A histidine sits partway along a β-strand of the target, a bacterial transposase, between a run of hydrophobic residues and a pair of lysines. A 66-residue minibinder is modelled against this strand.

Target sequence: MINGHAPKRFYLYAKPVDFRKGHQGLSVIVQEITKIDLFSGAAFIFRPKNAHAVKILTWDSSGLVLVHKKIEDRSFRWPPINDGVMSLSPVQFSALVEGIDWRKVHTARRTRKPKIIA

Starting binder: MSYEVVSHIDPKGRPTPYIQSDDPRVLESIMKKYGVSKSQVEIKKVDGYWRMWVPKEVAERVREDQ

The two are predicted to dock like this:
Amino acid sequence: MINGHAPKRFYLYAKPVDFRKGHQGLSVIVQEITKIDLFSGAAFIFRPKNAHAVKILTWDSSGLVLVHKKIEDRSFRWPPINDGVMSLSPVQFSALVEGIDWRKVHTARRTRKPKIIA
Amino acid sequence: MSYEVVSHIDPKGRPTPYIQSDDPRVLESIMKKYGVSKSQVEIKKVDGYWRMWVPKEVAERVREDQ
């Protein structure tokens, strides 16, 4: 849930962005670089340079929602830096925003589940 | 400790910012740090979170310190 909106599709932009960008700068990235429909209701996840914050942009049919989430007791886990966009499942998204290694959630469907702290 | 600064921007570009946390002490801490009185904010419990609607300039100040 993001401000009462439940996106069904999640996209992660793997290139770090300047965290001073607001909704306008992030919208430009969605429209011009990812070329995914900003108004589809999908959530777009951005990594700033530091590992303790995430920005999420989503359209909720009545406006753009910009979320700046900070955690202090752990780091967000990011993929290798690249210019690509990757799709996340809802479970992977939930793991990401809680600072859990969401990439192990995806790969665990084929391998032993690691013993990860709760 | 965690919190979110959230802005809903309507089609005319007008933001309605709020700060939310599952721990109300985090919100009290933010009010003290930025000199915000209870008369300047509206606080409601929403879906297990304490949500505090703040003036736009407060949200901007909190973002800048992050």
């Amino acid at each position: 849930m993001i401000n009462g909106h439940a996106p069904k599709r999640f996209y992660l932009y793997a290139k770090p962005v300047d965290f001073r960008k607001g909704h306008q700068g992030l919208s430009v990235i969605v429209q011009e670089i990812t070329k995914i429909d900003l108004f589809s209701g999908a959530a777009f996840i951005f990594r700033p340079k530091n590992a303790h914050a995430v920005k999420i942009l989503t359209w909720d049919s009545s406006g753009l929602v910009l979320v700046h989430k900070k955690i202090e007791d752990r780091s967000f886990r990011w993929p290798p830096i690249n210019d690509g966009v990757m799709s996340l499942s809802p479970v992977q998204f939930s793991a990401l925003v809680e600072g859990i290694d969401w990439r192990k959630v995806h790969t665990a469907r084929r391998t032993r589940k690691p013993k990860i702290i709760a | 400790m965690s919190y979110e600064v959230v802005s809903h921007i309507d089609p005319k570009g007008r933001p309605t910012p709020y700060i939310q946390s599952d721990d109300p002490r985090v919100l009290e801490s933010i009010m003290k740090k930025y000199g915000v009185s209870k008369s300047q904010v509206e606080i409601k419990k929403v879906d297990g979170y304490w949500r505090m609607w703040v003036p736009k300039e407060v949200a901007e100040r909190v973002r800048e310190d992050q």

Every structure and outcome here comes from computation, and none is measured in an experiment.

At the start, the binder's first strand pairs with the target's through backbone hydrogen bonds: binder Tyr3, Val5, Ser7 and Ile9 meet target Lys70, His68, Leu66 and Leu64, respectively. Each variant is compared with the template, the best design up to that point.

## Positions 7 and 8

Is S7E+H8F predicted to bind better or worse than the template? Much worse. In the template, binder Ser7 pairs with target Leu66, while binder His8 hydrogen-bonds to target Asp60 and Ser62. Phenylalanine cannot make those side-chain bonds, a plausible cost, but the variant has no reliable placement to confirm it.

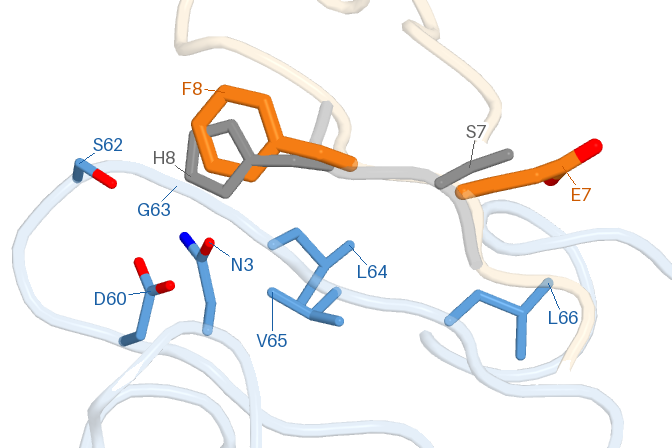
S7E+H8F near target Asp60, Ser62 and Leu66, with old side chains in gray, new ones in orange and target residues in blue. Only one of the repeated predictions is pictured each time, with dashes for its possible hydrogen bonds; a bond that most other predictions lack is treated as absent in the text.

## Positions 4, 5, 9 and 66

What is expected of E4V+V5I+I9W+Q66E? Binding is likely to be severely impaired. Valine gives up binder Glu4's salt bridge to target Lys69, and tryptophan may be too bulky where binder Ile9 rests against target His23 and Leu64. The model cannot place this variant with confidence, so the four effects remain entangled.

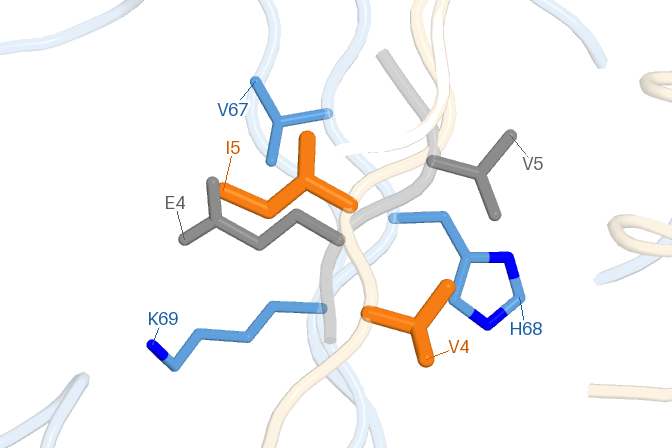
E4V and V5I near target Val67, His68 and Lys69, with the variant laid onto the earlier design's pose.

## Positions 1 and 18

Suppose M1Q+Y18F is introduced: what happens? Predicted binding weakens. In the template, binder Met1 leans on target Glu72, and binder Tyr18 hydrogen-bonds to target Asn3. Phenylalanine keeps the ring but lacks the hydroxyl, which may matter, although no dependable pose emerges.

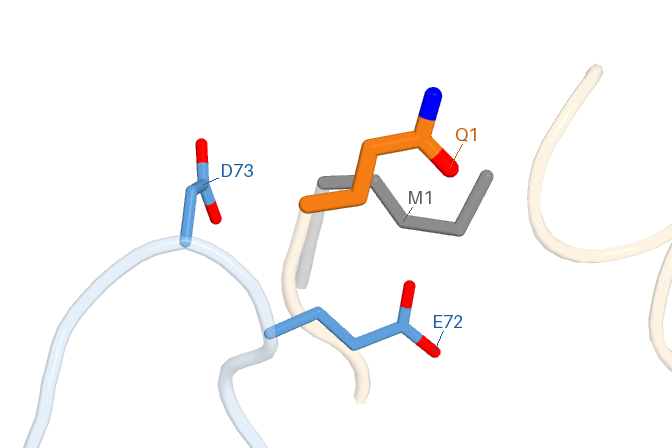
M1Q beside target Glu72 and Asp73.

## Positions 4 and 66

Is E4D+Q66R a gain, a loss or neutral? A predicted loss. Aspartate keeps binder Glu4's charge but has less reach toward target Lys69. Arginine puts a positive charge where binder Gln66 grazes target Lys70. Either could be unfavorable, and the variant's position is too uncertain to decide.

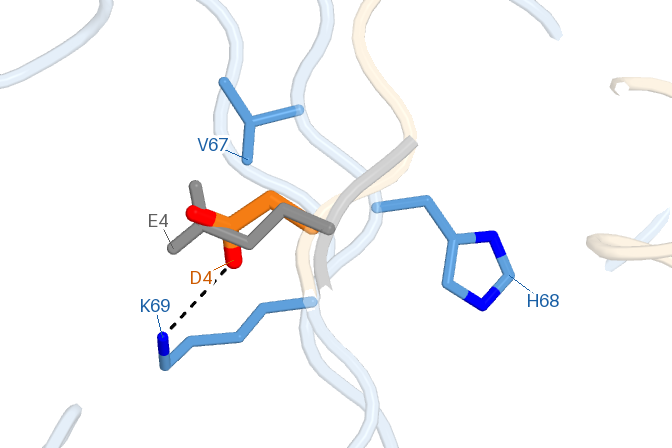
E4D beside target Val67, His68 and Lys69.

## Positions 3 and 6

Would Y3I+V6I be worth ordering? Not on its prediction, which is far worse. Binder Tyr3 pairs with target Lys70, and binder Val6 lies against target Val67. Isoleucine generally suits strands, yet here it removes an aromatic ring and enlarges a contacting side chain. With no trustworthy pose, the cause stays open.

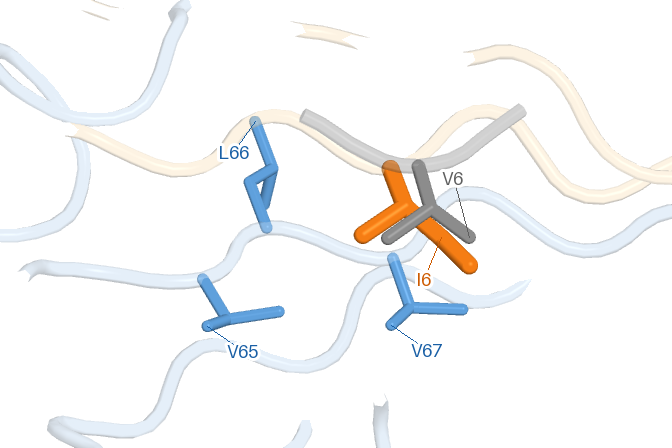
V6I beside target Val65, Leu66 and Val67.

## Positions 4, 7, 9 and 66

How is E4S+S7E+I9L+Q66M expected to compare? Binding likely improves, and this variant becomes the template. Where binder Gln66 only brushes the target, Met66 lies against His68, Lys69 and Lys70. Its flexible, nonpolar side chain plausibly suits the histidine ring and the hydrocarbon stems of the lysines.

Binder Glu7 and Leu9 keep their predecessors' contacts. Binder Ser4 still touches target Lys69 but loses the salt bridge and the contact with Val67. Binder His8 loses its bond to target Ser62, and binder Tyr18 shifts its bond to the backbone of target Asn3. No substitution can take sole credit, but the salt bridge is evidently dispensable here. Tolerance of Glu7 also casts suspicion on H8F in the first variant.

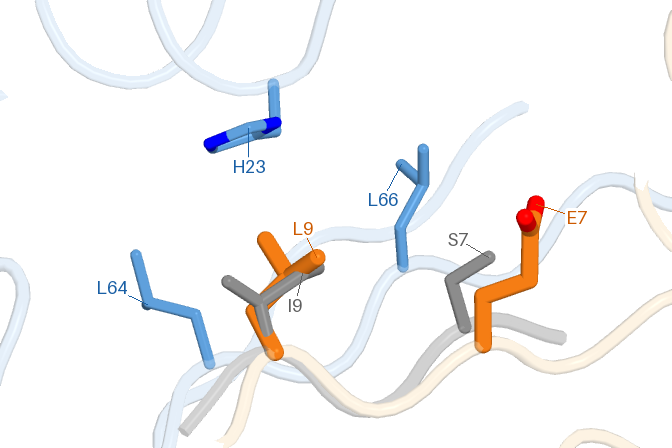
I9L and S7E near target His23, Leu64 and Leu66.

## Positions 15 and 31

What would P15L+M31I do to binding? It would likely improve greatly, and both substitutions are carried forward in the template. Binder Leu15, in the second strand, just reaches target His23, whereas proline makes no lasting contact. Position 31, in the first helix, has none before or after.

Elsewhere, the backbone of binder Glu7 gains a hydrogen bond to target His23, and binder His8 regains its bond to Ser62. Binder Leu9 loses its packing against target Leu64, and binder Tyr18 its bond to Asn3. Replacing proline restores a backbone NH and may let the binder's sheet settle better, but the contacts alone do not explain so large a gain.

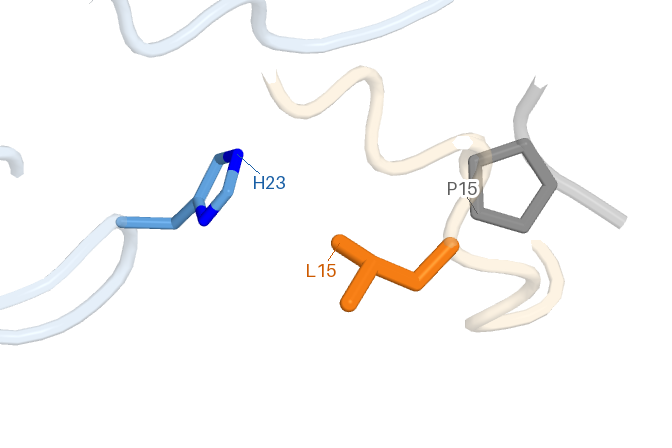
P15L beside target His23.

## Positions 2, 3, 7 and 9

Where does S2N+Y3V+E7I+L9D fall: gain, loss or neutral? It is a large predicted loss, with no credible pose. All four positions touch the target in the template, from binder Ser2 against Ile71 to binder Leu9 against His23. Aspartate at 9 brings a charge close to hydrophobic target Leu64, and valine at 3 offers target Lys70 less surface than tyrosine. Both are possible causes.

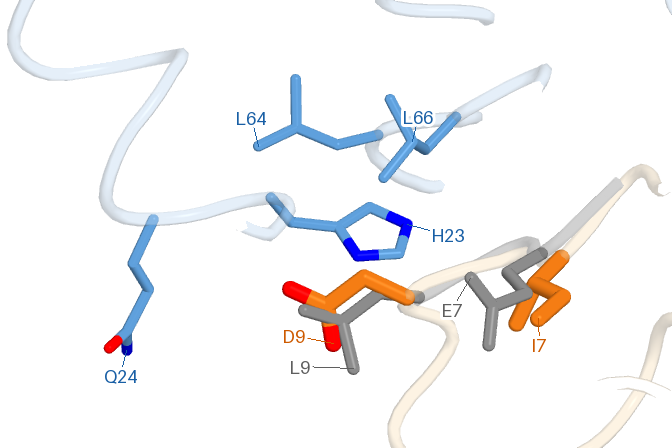
L9D and E7I near target His23, Gln24, Leu64 and Leu66.

## Positions 4, 46, 63 and 66

Does S4F+V46I+R63M+M66Q bind better or worse in the model? Far worse, despite some added contacts. Binder Phe4 reaches target Val67 and Val97 as well as Lys69, binder Met63 and Glu7 engage target His68, and binder Ile46 stays clear of the target. However, binder Gln66 keeps only Lys70 of methionine's three partners. Binder Met1 and Tyr3 also lose their backbone bonds to target Glu72 and Lys70, and binder Ser2 leaves Ile71. This fraying of the strand pair probably outweighs the additions.

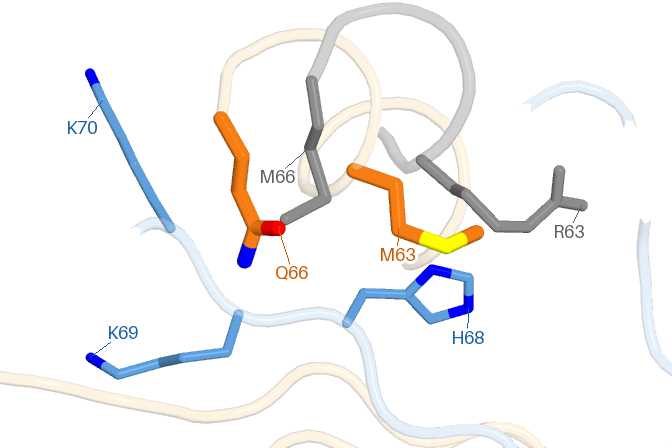
M66Q and R63M near target His68, Lys69 and Lys70.

## Positions 2, 11, 49 and 66

What is the outlook for S2K+P11H+Y49R+M66S? Binding is likely to be much impaired. Binder Lys2 adds a salt bridge to target Glu98, but the small Ser66 no longer reaches target Lys69. Binder His11 and Arg49 lose faint contacts, and binder Arg63 ends up near the like charge of target Lys55. Lost packing and repulsion may both contribute.

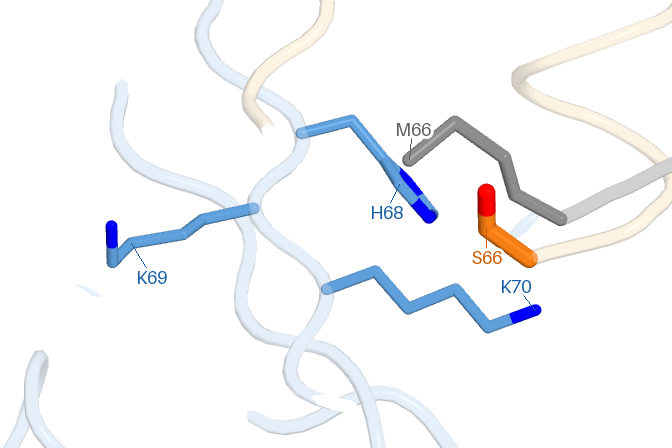
M66S beside target His68, Lys69 and Lys70.

## Positions 2, 20, 63 and 65

If S2L+Q20E+R63H+D65T is made, how does binding respond? It would probably weaken. Binder Leu2 touches target Lys69 in addition to Ile71, and binder His63 hydrogen-bonds to target His68, which arginine only skims. Binder position 20 stays off the target, and position 65 remains marginal. These contacts do not account for the decline.

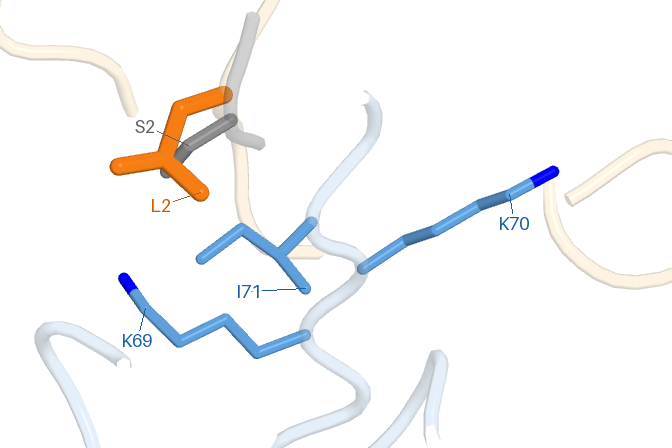
S2L beside target Lys69, Lys70 and Ile71.

## Positions 6, 47, 63 and 66

Should V6E+D47Y+R63F+M66E count as a gain, a loss or neutral? The prediction is a heavy loss, and the variant cannot be placed reliably. Glutamates replace two nonpolar contacts: binder Val6 against target Val67, and binder Met66 against target residues 68 to 70. Burying charge there could be costly even with lysines nearby, though the two new aromatic residues may also play a part.

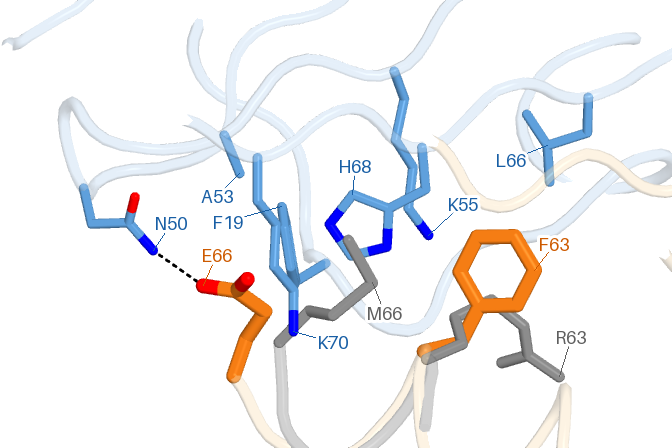
M66E and R63F near target Phe19, Lys55, His68 and Lys70.

## Positions 7 and 9

Is E7Q+L9K a better or worse candidate than the template? Its predicted binding is much worse. Binder Gln7 and Lys9 keep the same contacts with target His23, Leu64 and Leu66, so no lost bond explains it. The pair does remove a negative charge and add a positive one, which may suit this lysine-bearing site poorly. Lysine may also be a poor substitute for leucine's nonpolar surface.

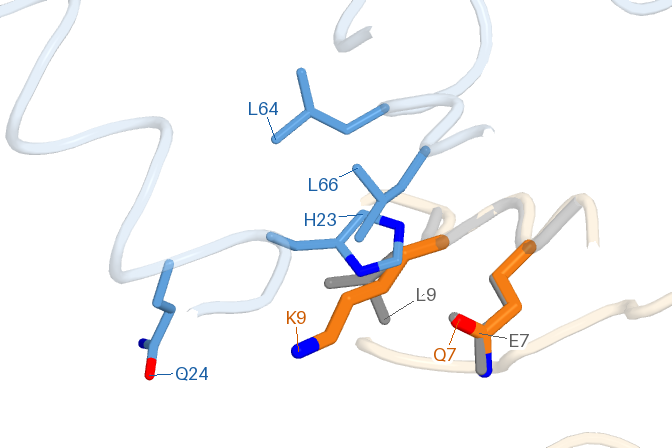
E7Q+L9K near target His23, Gln24, Leu64 and Leu66.

## Positions 6, 7, 63 and 66

What does the model expect from V6H+E7T+R63E+M66Q? Binding is likely to fall sharply. Binder His6 still meets target Val67, while Thr7 and Glu63 add packing against target His23 and His68, respectively. Binder Gln66 again holds only target Lys70, and the binder's first three residues lose the same contacts as in the earlier M66Q variant. Met66 may help secure that end of the strand, although both variants also alter position 63.

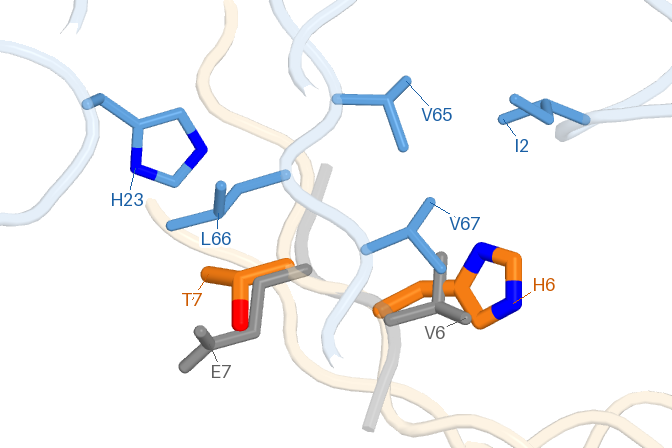
E7T and V6H near target His23, Leu66 and Val67.

## Positions 1, 4, 10 and 20

Suppose the binder takes M1S+S4Q+D10S+Q20L: what follows? Binding is predicted to drop. Binder Ser1 keeps the backbone bond to target Glu72, and binder Gln4 adds contact with target Val67. Binder Ser10 stays at the fringe, and Leu20 stays off the target. The contacts offer no clear cause, though D10S removes another negative charge.

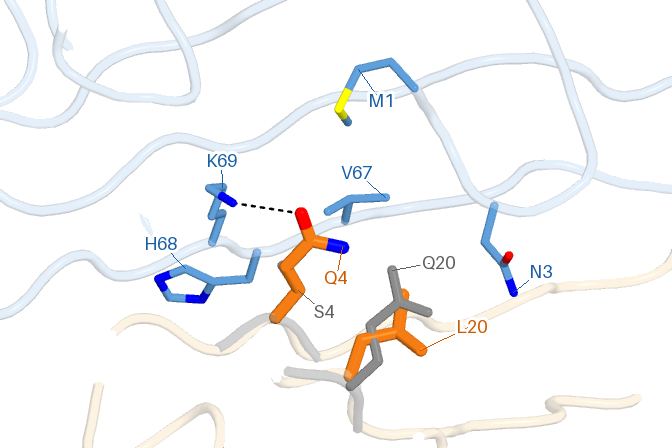
S4Q and Q20L, with target Asn3, Val67, His68 and Lys69.

## Positions 7 and 66

Is E7Q+M66Y a gain, a loss or neutral? A large loss is predicted. Binder Gln7 preserves its backbone bonds, while binder Tyr66 lies against target Phe19 and His68 and gives up both lysines. The rigid ring may fit this patch less well than methionine. Since E7Q appears in two much poorer variants, its lost charge is also a suspect.

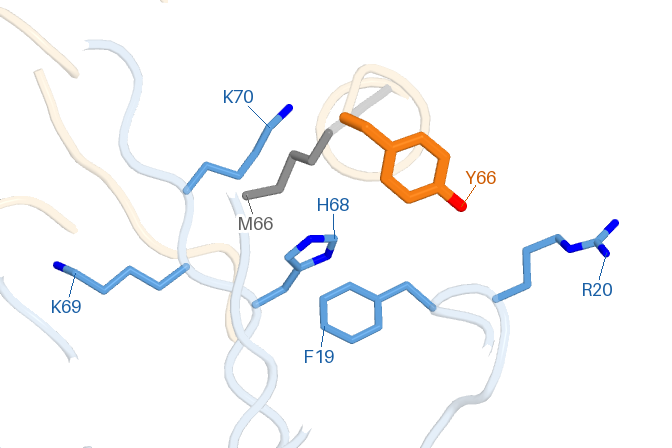
M66Y near target Phe19, His68, Lys69 and Lys70.

## What the target wants

The best design overall carries E4S+S7E+I9L+P15L+M31I+Q66M. Its interface is modelled with confidence, and its predicted binding is far better than the starting binder's.

Final binder: MSYSVVEHLDPKGRLTPYIQSDDPRVLESIIKKYGVSKSQVEIKKVDGYWRMWVPKEVAERVREDM

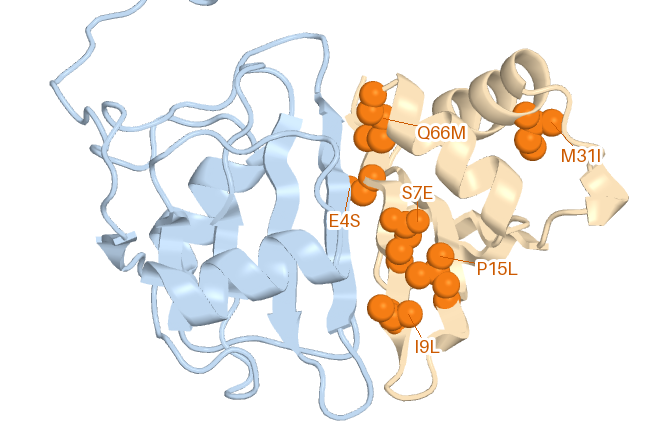
The whole final complex, with the target in pale blue, the binder in pale orange and side chains that differ from the start as orange spheres.

The predictions favor an unbroken strand pair, with binder positions 1, 3, 5, 7 and 9 bonded to the backbone of target Glu72, Lys70, His68, Leu66 and Leu64. Along the binder strand, they favor small serines at 2 and 4, tyrosine at 3 against target Lys70, valine at 6 against Val67, and glutamate at 7. Histidine at 8 supplies hydrogen bonds to target Asp60, Ser62 and Gly63, and leucine at 9 covers His23. Beyond the strand, they favor flexible, nonpolar methionine at 66 across target His68, Lys69 and Lys70, together with binder Leu15 and Ile31.

The predictions weigh against charge at binder positions 6 and 9, polar or aromatic replacements for Met66, losing Glu7's charge or His8's hydrogen bonds, and trading backbone pairing for extra side-chain contacts. Every variant combines substitutions, so each of these preferences is an inference.